Binder edits against ATP synthase subunit delta

The target was ATP synthase subunit delta from Flavobacteriaceae, or possibly one domain of it. All structures and binding outcomes described here are computational predictions, and none was measured.

Target sequence: MGQRAAKRYAKAILNLAQEQKSMDKLLGDLSLIQNSITQSSELRSIFNSPVVKNKDKCAIAKAVFKNADDMLHKLFETLAENKRFNHLKWICQSYATQYNKLHHIREAHISSAVKLNDEAITTLKEKIKTITGDEAQVSTSTNEELIGGFILNLQDLQYDASLSGKLNKLKRNLHTR

Starting design, a 65-residue minibinder: MSKPEQLAPAITAAAILYAKYLGYSDIETLEYAVKVLKRHAKNNGGAFKDLYKIYKKKLKEAKKQ

Predicted complex (target, then binder):
């Protein structure tokens, strides 16, 4: 519901930023806004409040993010007019997702048994590019339950190259005899 | 982009504006900002610790009149 409106706002911003050759600057500004809302209970309380005046939400956003591109200050005005300031975080997230899709950047999470070194991450990025055609923006975590290897999550796909995954497949094959 | 030197000022400004919107006095606003910065400095360090020191000094000076 609110995600559809957020997608439309983010698409409009991305198109304008593309025309002005400012897509990277807007990504940086919107990332700061998103992280600030994520880490500040005060911003969430203000922007999600039904009793804070929308004009005041706009003024507060402009003051906190005074160095953001003028396009984003215009966005704050529009959100106040349309009473959609509680969607601001989703707009930031949707812009990043659409930006990455446009630039063939795929978000990837790698769970591994042990911490991955830089060479392993580079190899995994090359594999992701071969499979998807996209560059990978990789985050990692460790999970000792994997025994060895890794699990690669590509949002819409999962590739399980863990030792625990291979052992489970072997157990299933033996069982089906 | 989301570097600590950009994030810490944004979170500090948000705390100050939130406290002012709730009707806090100038001293109470500084106390609130110091509390928020102390919490973030514990978890994040760096730029939050620097701002914590700055605002703690501001609070001390404001109490002197």
């Amino acid at each position: 519901m609110g995600q559809r409106a957020a997608k439309r706002y983010a698409k409009a911003i991305l198109n304008l930023a593309q025309e002005q050759k400012s897509m990277d600057k807007l990504l940086g500004d919107l990332s700061l806004i998103q992280n600030s809302i994520t880490q500040s209970s005060e911003l969430r309380s203000i922007f999600n409040s039904p009793v804070v005046k929308n004009k005041d939400k706009c003024a507060i956003a402009k003051a906190v993010f005074k160095n953001a591109d003028d396009m984003l200050h215009k966005l704050f005005e529009t959100l106040a007019e349309n009473k959609r300031f509680n969607h601001l975080k989703w707009i930031c997230q949707s812009y990043a997702t659409q930006y990455n899709k446009l630039h063939h950047i795929r978000e990837a999470h790698i769970s591994s048994a042990v911490k991955l070194n830089d060479e392993a991450i580079t190899t995994l990025k090359e594999k992701i590019k071969t499979i998807t055609g996209d560059e990978a923006q990789v985050s990692t975590s460790t999970n000792e339950e994997l025994i060895g290897g890794f699990i690669l999550n590509l949002q819409d796909l999962q590739y399980d190259a863990s030792l625990s995954g291979k052992l489970n497949k072997l157990k299933r094959n033996l069982h089906t005899r | 982009m989301s570097k600590p030197e950009q994030l810490a000022p944004a979170i500090t400004a948000a705390a100050i504006l939130y406290a002012k919107y709730l009707g806090y006095s100038d001293i109470e606003t500084l106390e609130y900002a110091v509390k928020v910065l102390k919490r973030h400095a514990k978890n994040n360090g760096g730029a939050f610790k620097d701002l914590y020191k700055i605002y703690k000094k501001k609070l001390k000076e404001a109490k002197k009149q």

The binder laid its first helix across a largely helical site. Its Q6 and L7 met target L32, I11 met Q39, A13 met V64, A14 met L43 and L17 met I60, while Y18 and Y21 reached I46 and V52, respectively. Binder S2 hydrogen-bonded to target N35. From the second helix, Y32 hydrogen-bonded to target E42 and H40 rested on Q39. Each design was made from, and compared with, the best so far, called the incumbent. All edits were to the binder.

1. The first design combined A15K, in the first helix, with N44D, in the second. A15 had grazed target E42, and N44 had grazed Q39. The calculation strongly disfavored the pair and gave no reliable pose. A lysine near a glutamate might have formed a salt bridge, but the slight original contacts did not explain the loss.

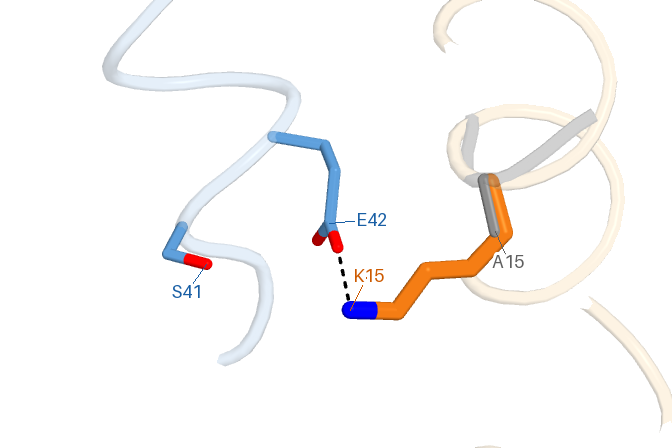
A15K near target S41 and E42, with the old side chain in gray, the new one in orange and target residues in blue. Each close-up shows one of several predicted models, with close polar atoms joined by dashes; a bond that most other predictions lack is treated as absent in the text.

2. Q6F and L7K changed neighbors in the first helix. Both old residues had leaned on target L32, and L7 also on N35 and S36. Predicted affinity decreased sharply, and the binder could not be placed with confidence. Putting a charge where leucine had packed was a plausible cause, although the phenylalanine may have contributed.

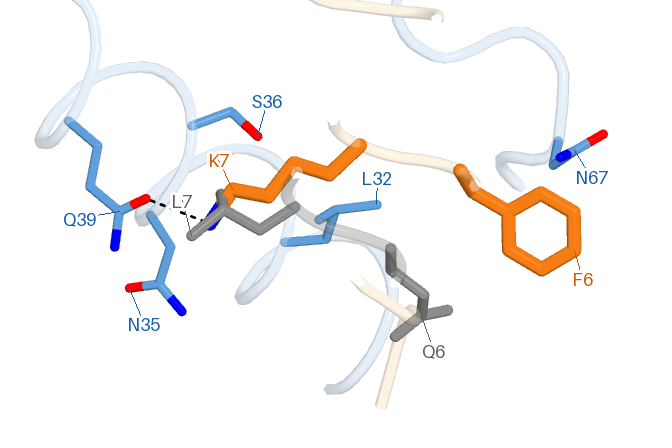
L7K and Q6F with target L32, N35, S36, Q39 and N67.

3. M1I, L7S and Y18L came together. The terminal M1 had brushed target L27 and G28, L7 had covered L32, N35 and S36, and Y18 had lain against E42 and I46. This design was heavily disfavored by the calculation, with no dependable pose. Shortening two packing side chains probably removed support at both ends of the helix.

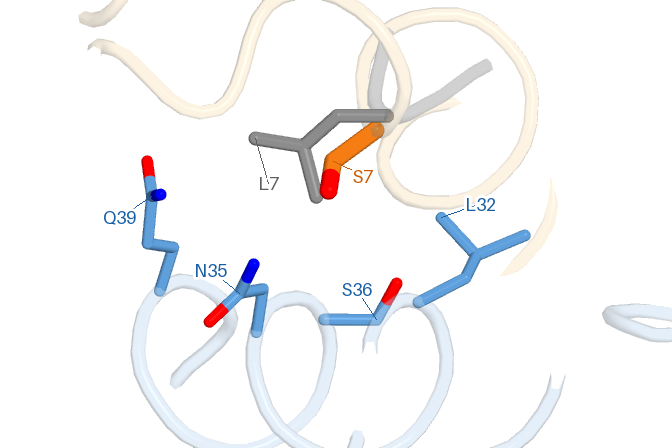
L7S overlaid on the incumbent's pose, with target L32, N35, S36 and Q39.

4. A14E and L17K altered the middle of the first helix, where A14 had met target L43 and L17 had met I60. A large decrease in predicted affinity followed, and no convincing complex emerged. Both edits pointed charges at hydrocarbon side chains, which could offer little in return for the water those charges would have to shed.

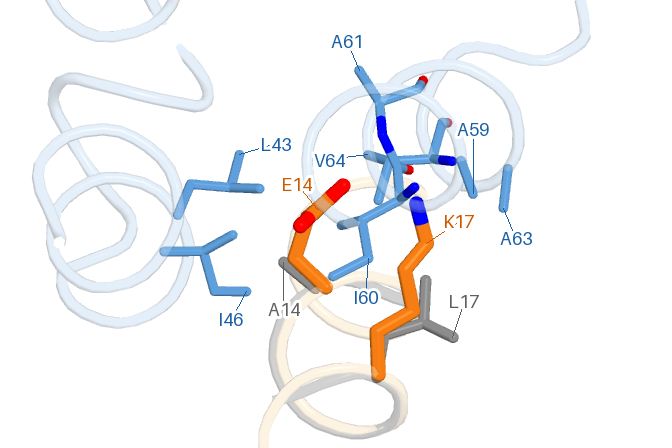
A14E and L17K overlaid on the incumbent's pose, with target L43, I46, I60 and nearby residues.

5. S2D replaced the serine bonded to target N35, and A14I enlarged the alanine against L43. The calculation disfavored them by a wide margin. D2 only skimmed target S31 and N35. I14 reached S40, E42, L43 and V64, but binder A13 lost its hold on V64. The isoleucine may have propped the helix away from the surface despite its extra contacts, though the lost hydrogen bond could also have mattered.

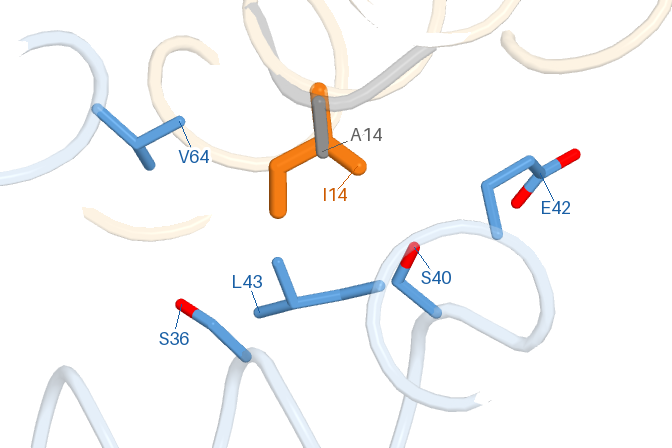
A14I among target S36, S40, E42, L43 and V64.

6. The next edits were Q6K, A10N and T29A. Q6 had rested on target L32, A10 had only just reached S36, V64 and F65, and T29, in the second helix, had made no lasting contact. Predicted affinity increased, and this design became the incumbent. K6 still lay on L32, and A29 stayed off the target. N10 hydrogen-bonded to S36 and packed against V64 and F65. Binder S2 and H40 gained hydrogen bonds to the backbone of target L32 and Q39, respectively, and L7 reached Q39. Asparagine appeared to suit a partly polar space that alanine had underfilled, but its share of the gain was not isolated.

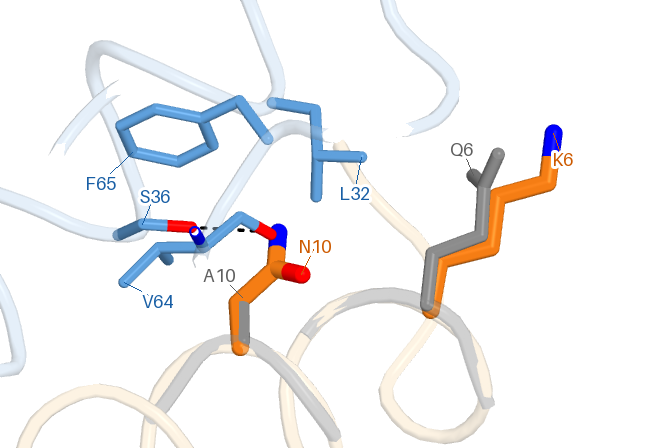
A10N and Q6K with target L32, S36, V64 and F65.

7. N10F was paired with A14I. N10 had bonded to target S36 beside V64 and F65, and A14 had touched L43. Predicted affinity fell steeply, leaving no trustworthy pose. Phenylalanine could not keep the side-chain hydrogen bond, and two larger residues a helical turn apart probably crowded the interface.

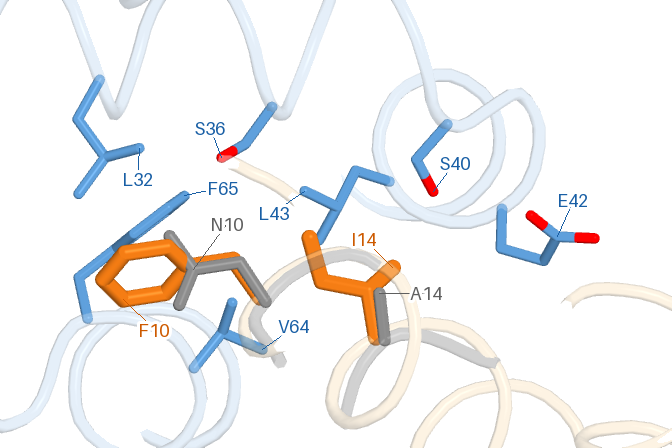
N10F and A14I overlaid on the incumbent's pose, with target S36, L43, V64, F65 and their neighbors.

8. M1I and I11V changed the terminal methionine, now grazing target N35, and the isoleucine packed against Q39. The calculation had no clear preference, so the incumbent stayed. I1 made no persistent contact, and V11 only brushed Q39 and S40. The extra reach of isoleucine at position 11 seemed to count for little.

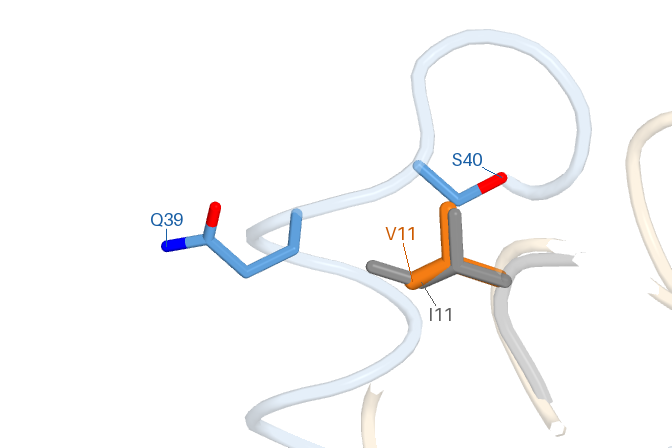
I11V beside target Q39 and S40.

9. Y21V shortened the tyrosine that lay on target V52 and D56, and R39K replaced a second-helix arginine at the fringe of target E42. Predicted affinity was essentially unchanged, and neither edit was kept. V21 lightly touched V52 and I60, K39 had no stable contact, and binder Y18 picked up target S45. The ring at position 21 appeared dispensable, perhaps because the new Y18 contact compensated.

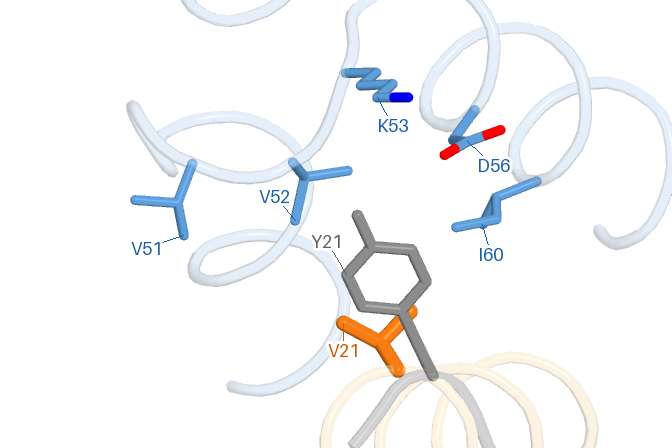
Y21V with target V51, V52, K53, D56 and I60.

10. S2G, L7F and A14N were made together. S2 had hydrogen-bonded to target N35 and the L32 backbone, L7 had packed against N35, S36 and Q39, and A14 against L43. The combination was strongly disfavored by the calculation, and its placement was uncertain. Lost hydrogen bonds, a bulky ring at position 7 and an amide facing leucine were all possible causes.

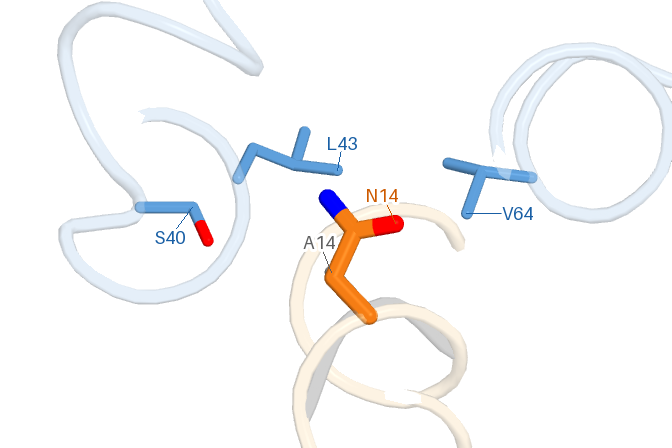
A14N overlaid on the incumbent's pose, with target S40, L43 and V64.

11. S2T added a methyl group to the serine bonded to target L32 and N35, while K49Q changed a third-helix residue with no regular target contact. Predicted affinity held about level, and the incumbent remained. T2 kept its packing on both residues and the bond to N35, but not the bond to the L32 backbone. Q49 remained off the interface. The backbone bond therefore looked expendable.

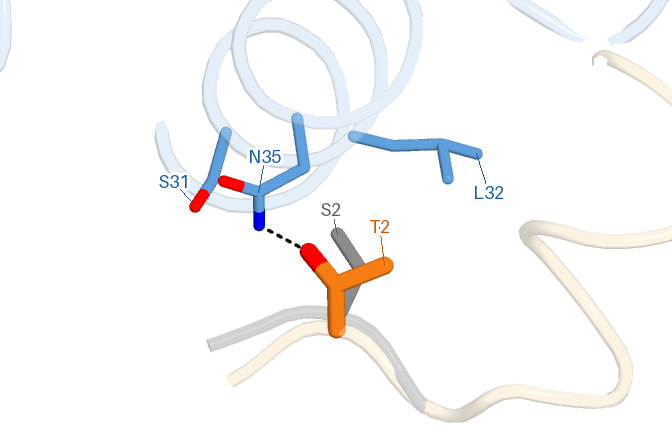
S2T with target S31, L32 and N35.

12. K6R, A14V and H40Y each enlarged an interface residue. K6 had touched target L32, A14 had touched L43, and H40 had packed on Q39 and bonded to its backbone. Predicted affinity dropped a long way, and no pose was credible. Branched valine may have been too wide for position 14, or tyrosine too long to reproduce the histidine's bond.

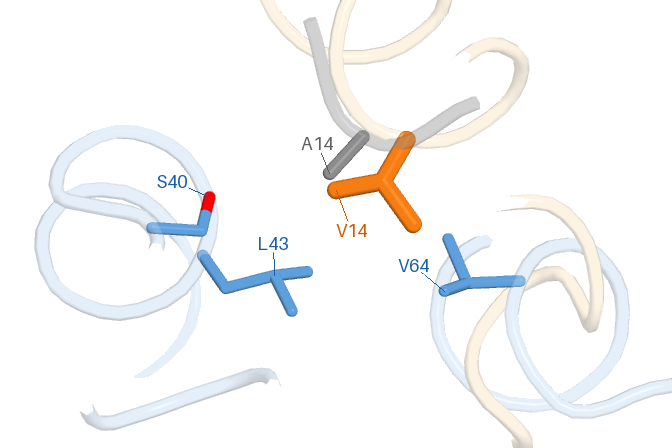
A14V overlaid on the incumbent's pose, with target S40, L43 and V64.

13. L7S and Y21K replaced the leucine against target N35, S36 and Q39 and the tyrosine against V52 and D56. The calculation greatly favored the incumbent over this design, which had no well-defined pose. Since valine had been tolerated at position 21, and the earlier design with L7S had also fared badly, suspicion fell on the missing leucine. The lysine was not cleared, however, even with acidic D56 nearby.

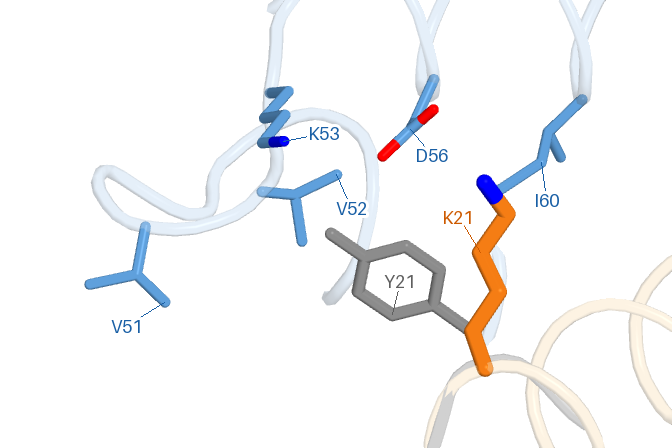
Y21K overlaid on the incumbent's pose, with target V51, V52, K53, D56 and I60.

14. S2P and A14P put prolines in the opening loop, where S2 had bonded to target L32 and N35, and in the first helix, where A14 had met L43. The result was a large decrease in predicted affinity. The binder shifted: P2 touched L32 and N35 without hydrogen bonds, P14 touched L43 and V64, and L7 lost Q39. Proline lacks the backbone hydrogen that a helix relies on, so P14 may have distorted the main binding element.

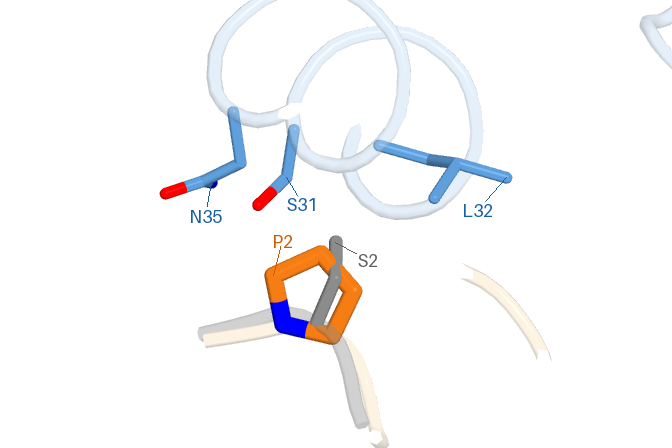
S2P with target S31, L32 and N35.

15. I11V, A14R and Y18F ran along the first helix, at residues that had contacted target Q39, L43, and E42 with I46, respectively. They were strongly disfavored by the calculation, which found no reliable docking position. I11V had been tolerated earlier, so a long, charged arginine facing L43 seemed the likelier cause, though losing the Y18 hydroxyl might have added to it.

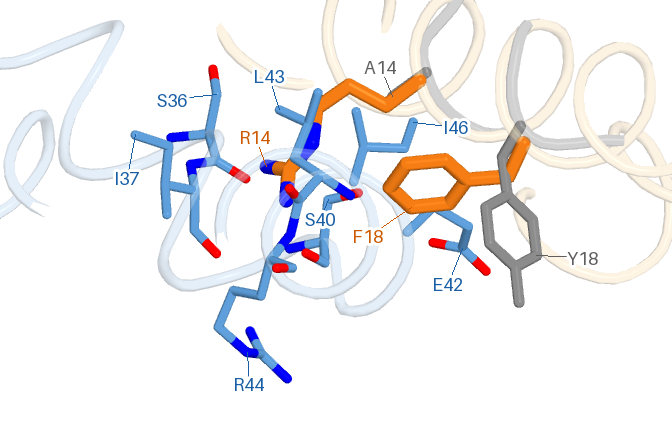
Y18F and A14R overlaid on the incumbent's pose, with target E42, L43, I46 and surrounding residues.

16. N10T, I11N and A14F reworked the center of the interface. N10 had engaged target S36, V64 and F65, I11 had met Q39, and A14 had met L43. Predicted affinity decreased greatly, and the pose was unresolved. Threonine may have been too short to reach S36, and phenylalanine too large for the alanine's place. Every design that replaced A14 had fared badly, though each also carried other edits.

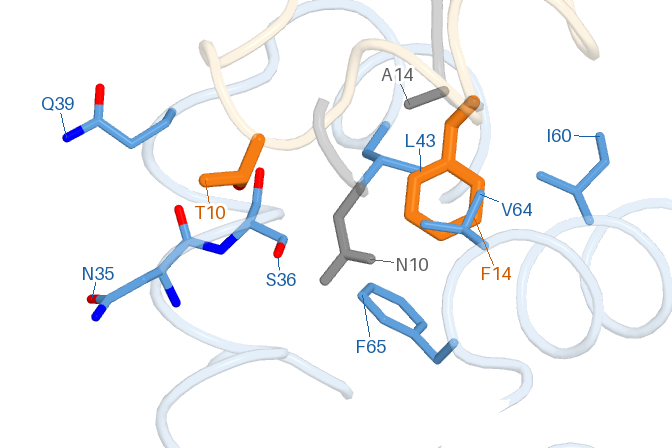
N10T and A14F overlaid on the incumbent's pose, with target S36, L43, V64, F65 and nearby residues.

17. K3F and P9E changed two residues early in the first helix, neither of which had held a steady target contact. The calculation favored this design, and it became the incumbent. F3 packed against target S31, L32 and N35, while E9 stayed clear of the target. Binder S2 gave up its hydrogen bonds and its packing on L32. The aromatic ring may have covered this patch better than serine had, and removing a proline may have steadied the helix; the two effects were not separated.

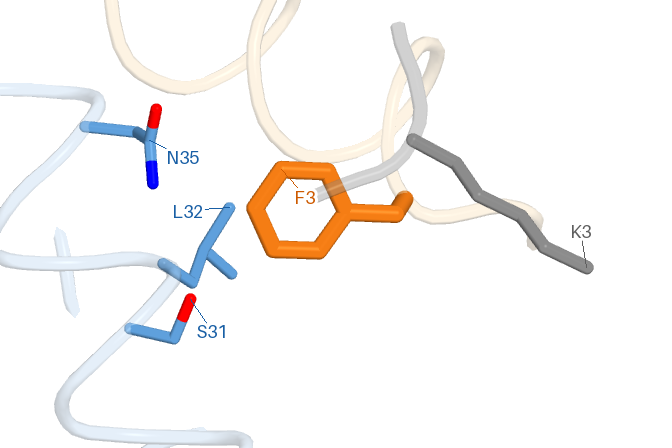
K3F with target S31, L32 and N35.

18. F3S removed the ring lying on target S31, L32 and N35, and A15R lengthened the alanine that grazed E42. Predicted affinity decreased sharply. S3 made no lasting contact. R15 formed a salt bridge with E42 and Y18 gained S45, but I11 lost its packing on Q39, Y32 its packing on E42, and H40 its bond to the Q39 backbone. The salt bridge evidently did not make up for the missing ring, and the arginine may itself have displaced its neighbors.

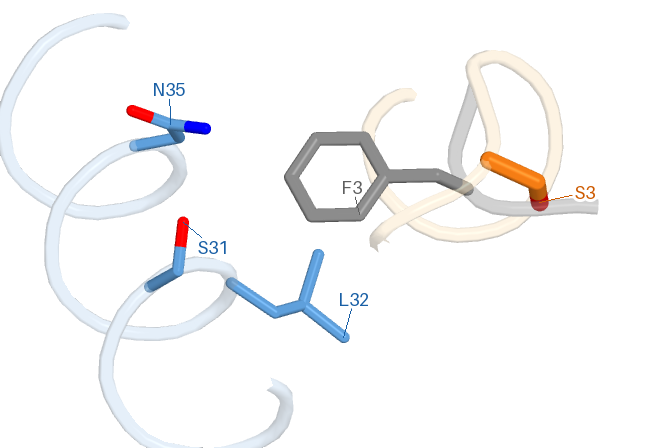
F3S with target S31, L32 and N35.

The best design overall was the one from paragraph 17, carrying K3F, Q6K, P9E, A10N and T29A. Its modelled interface was confident, and its predicted affinity was far above that of the starting design.

Final design: MSFPEKLAENITAAAILYAKYLGYSDIEALEYAVKVLKRHAKNNGGAFKDLYKIYKKKLKEAKKQ

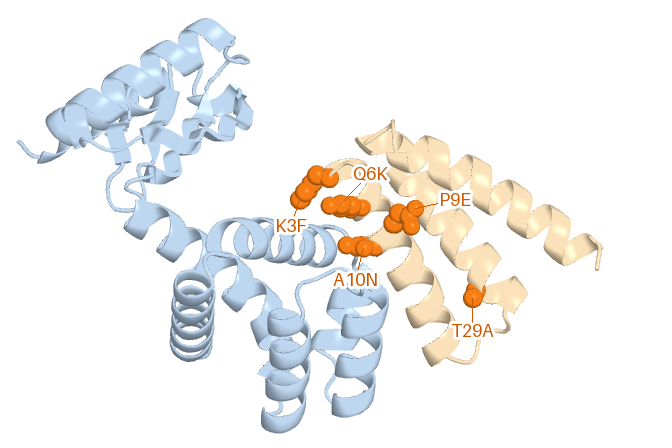
The final complex, with the target in pale blue, the binder in pale orange and side chains that differ from the start as orange spheres.

The predictions favored a helix lying close against this target, with side chains sized to each spot, although edits made in groups left individual roles inferred. They favored an aromatic ring at binder position 3 over target S31, L32 and N35, leucine at 7 against N35 and S36, and a small amide at 10, bonded to S36 beside V64 and F65. Position 14, facing L43, fared best as alanine. The best design also kept lysine at 6 on L32, Y18 on E42 and I46, and hydrogen bonds from Y32 to E42 and from H40 to the Q39 backbone. Positions 11 and 21 tolerated valine. The changes to avoid, by these predictions, were bulk or proline at 14, replacement of L7, charges facing L43 and I60, and a salt bridge to E42 gained at the expense of packing.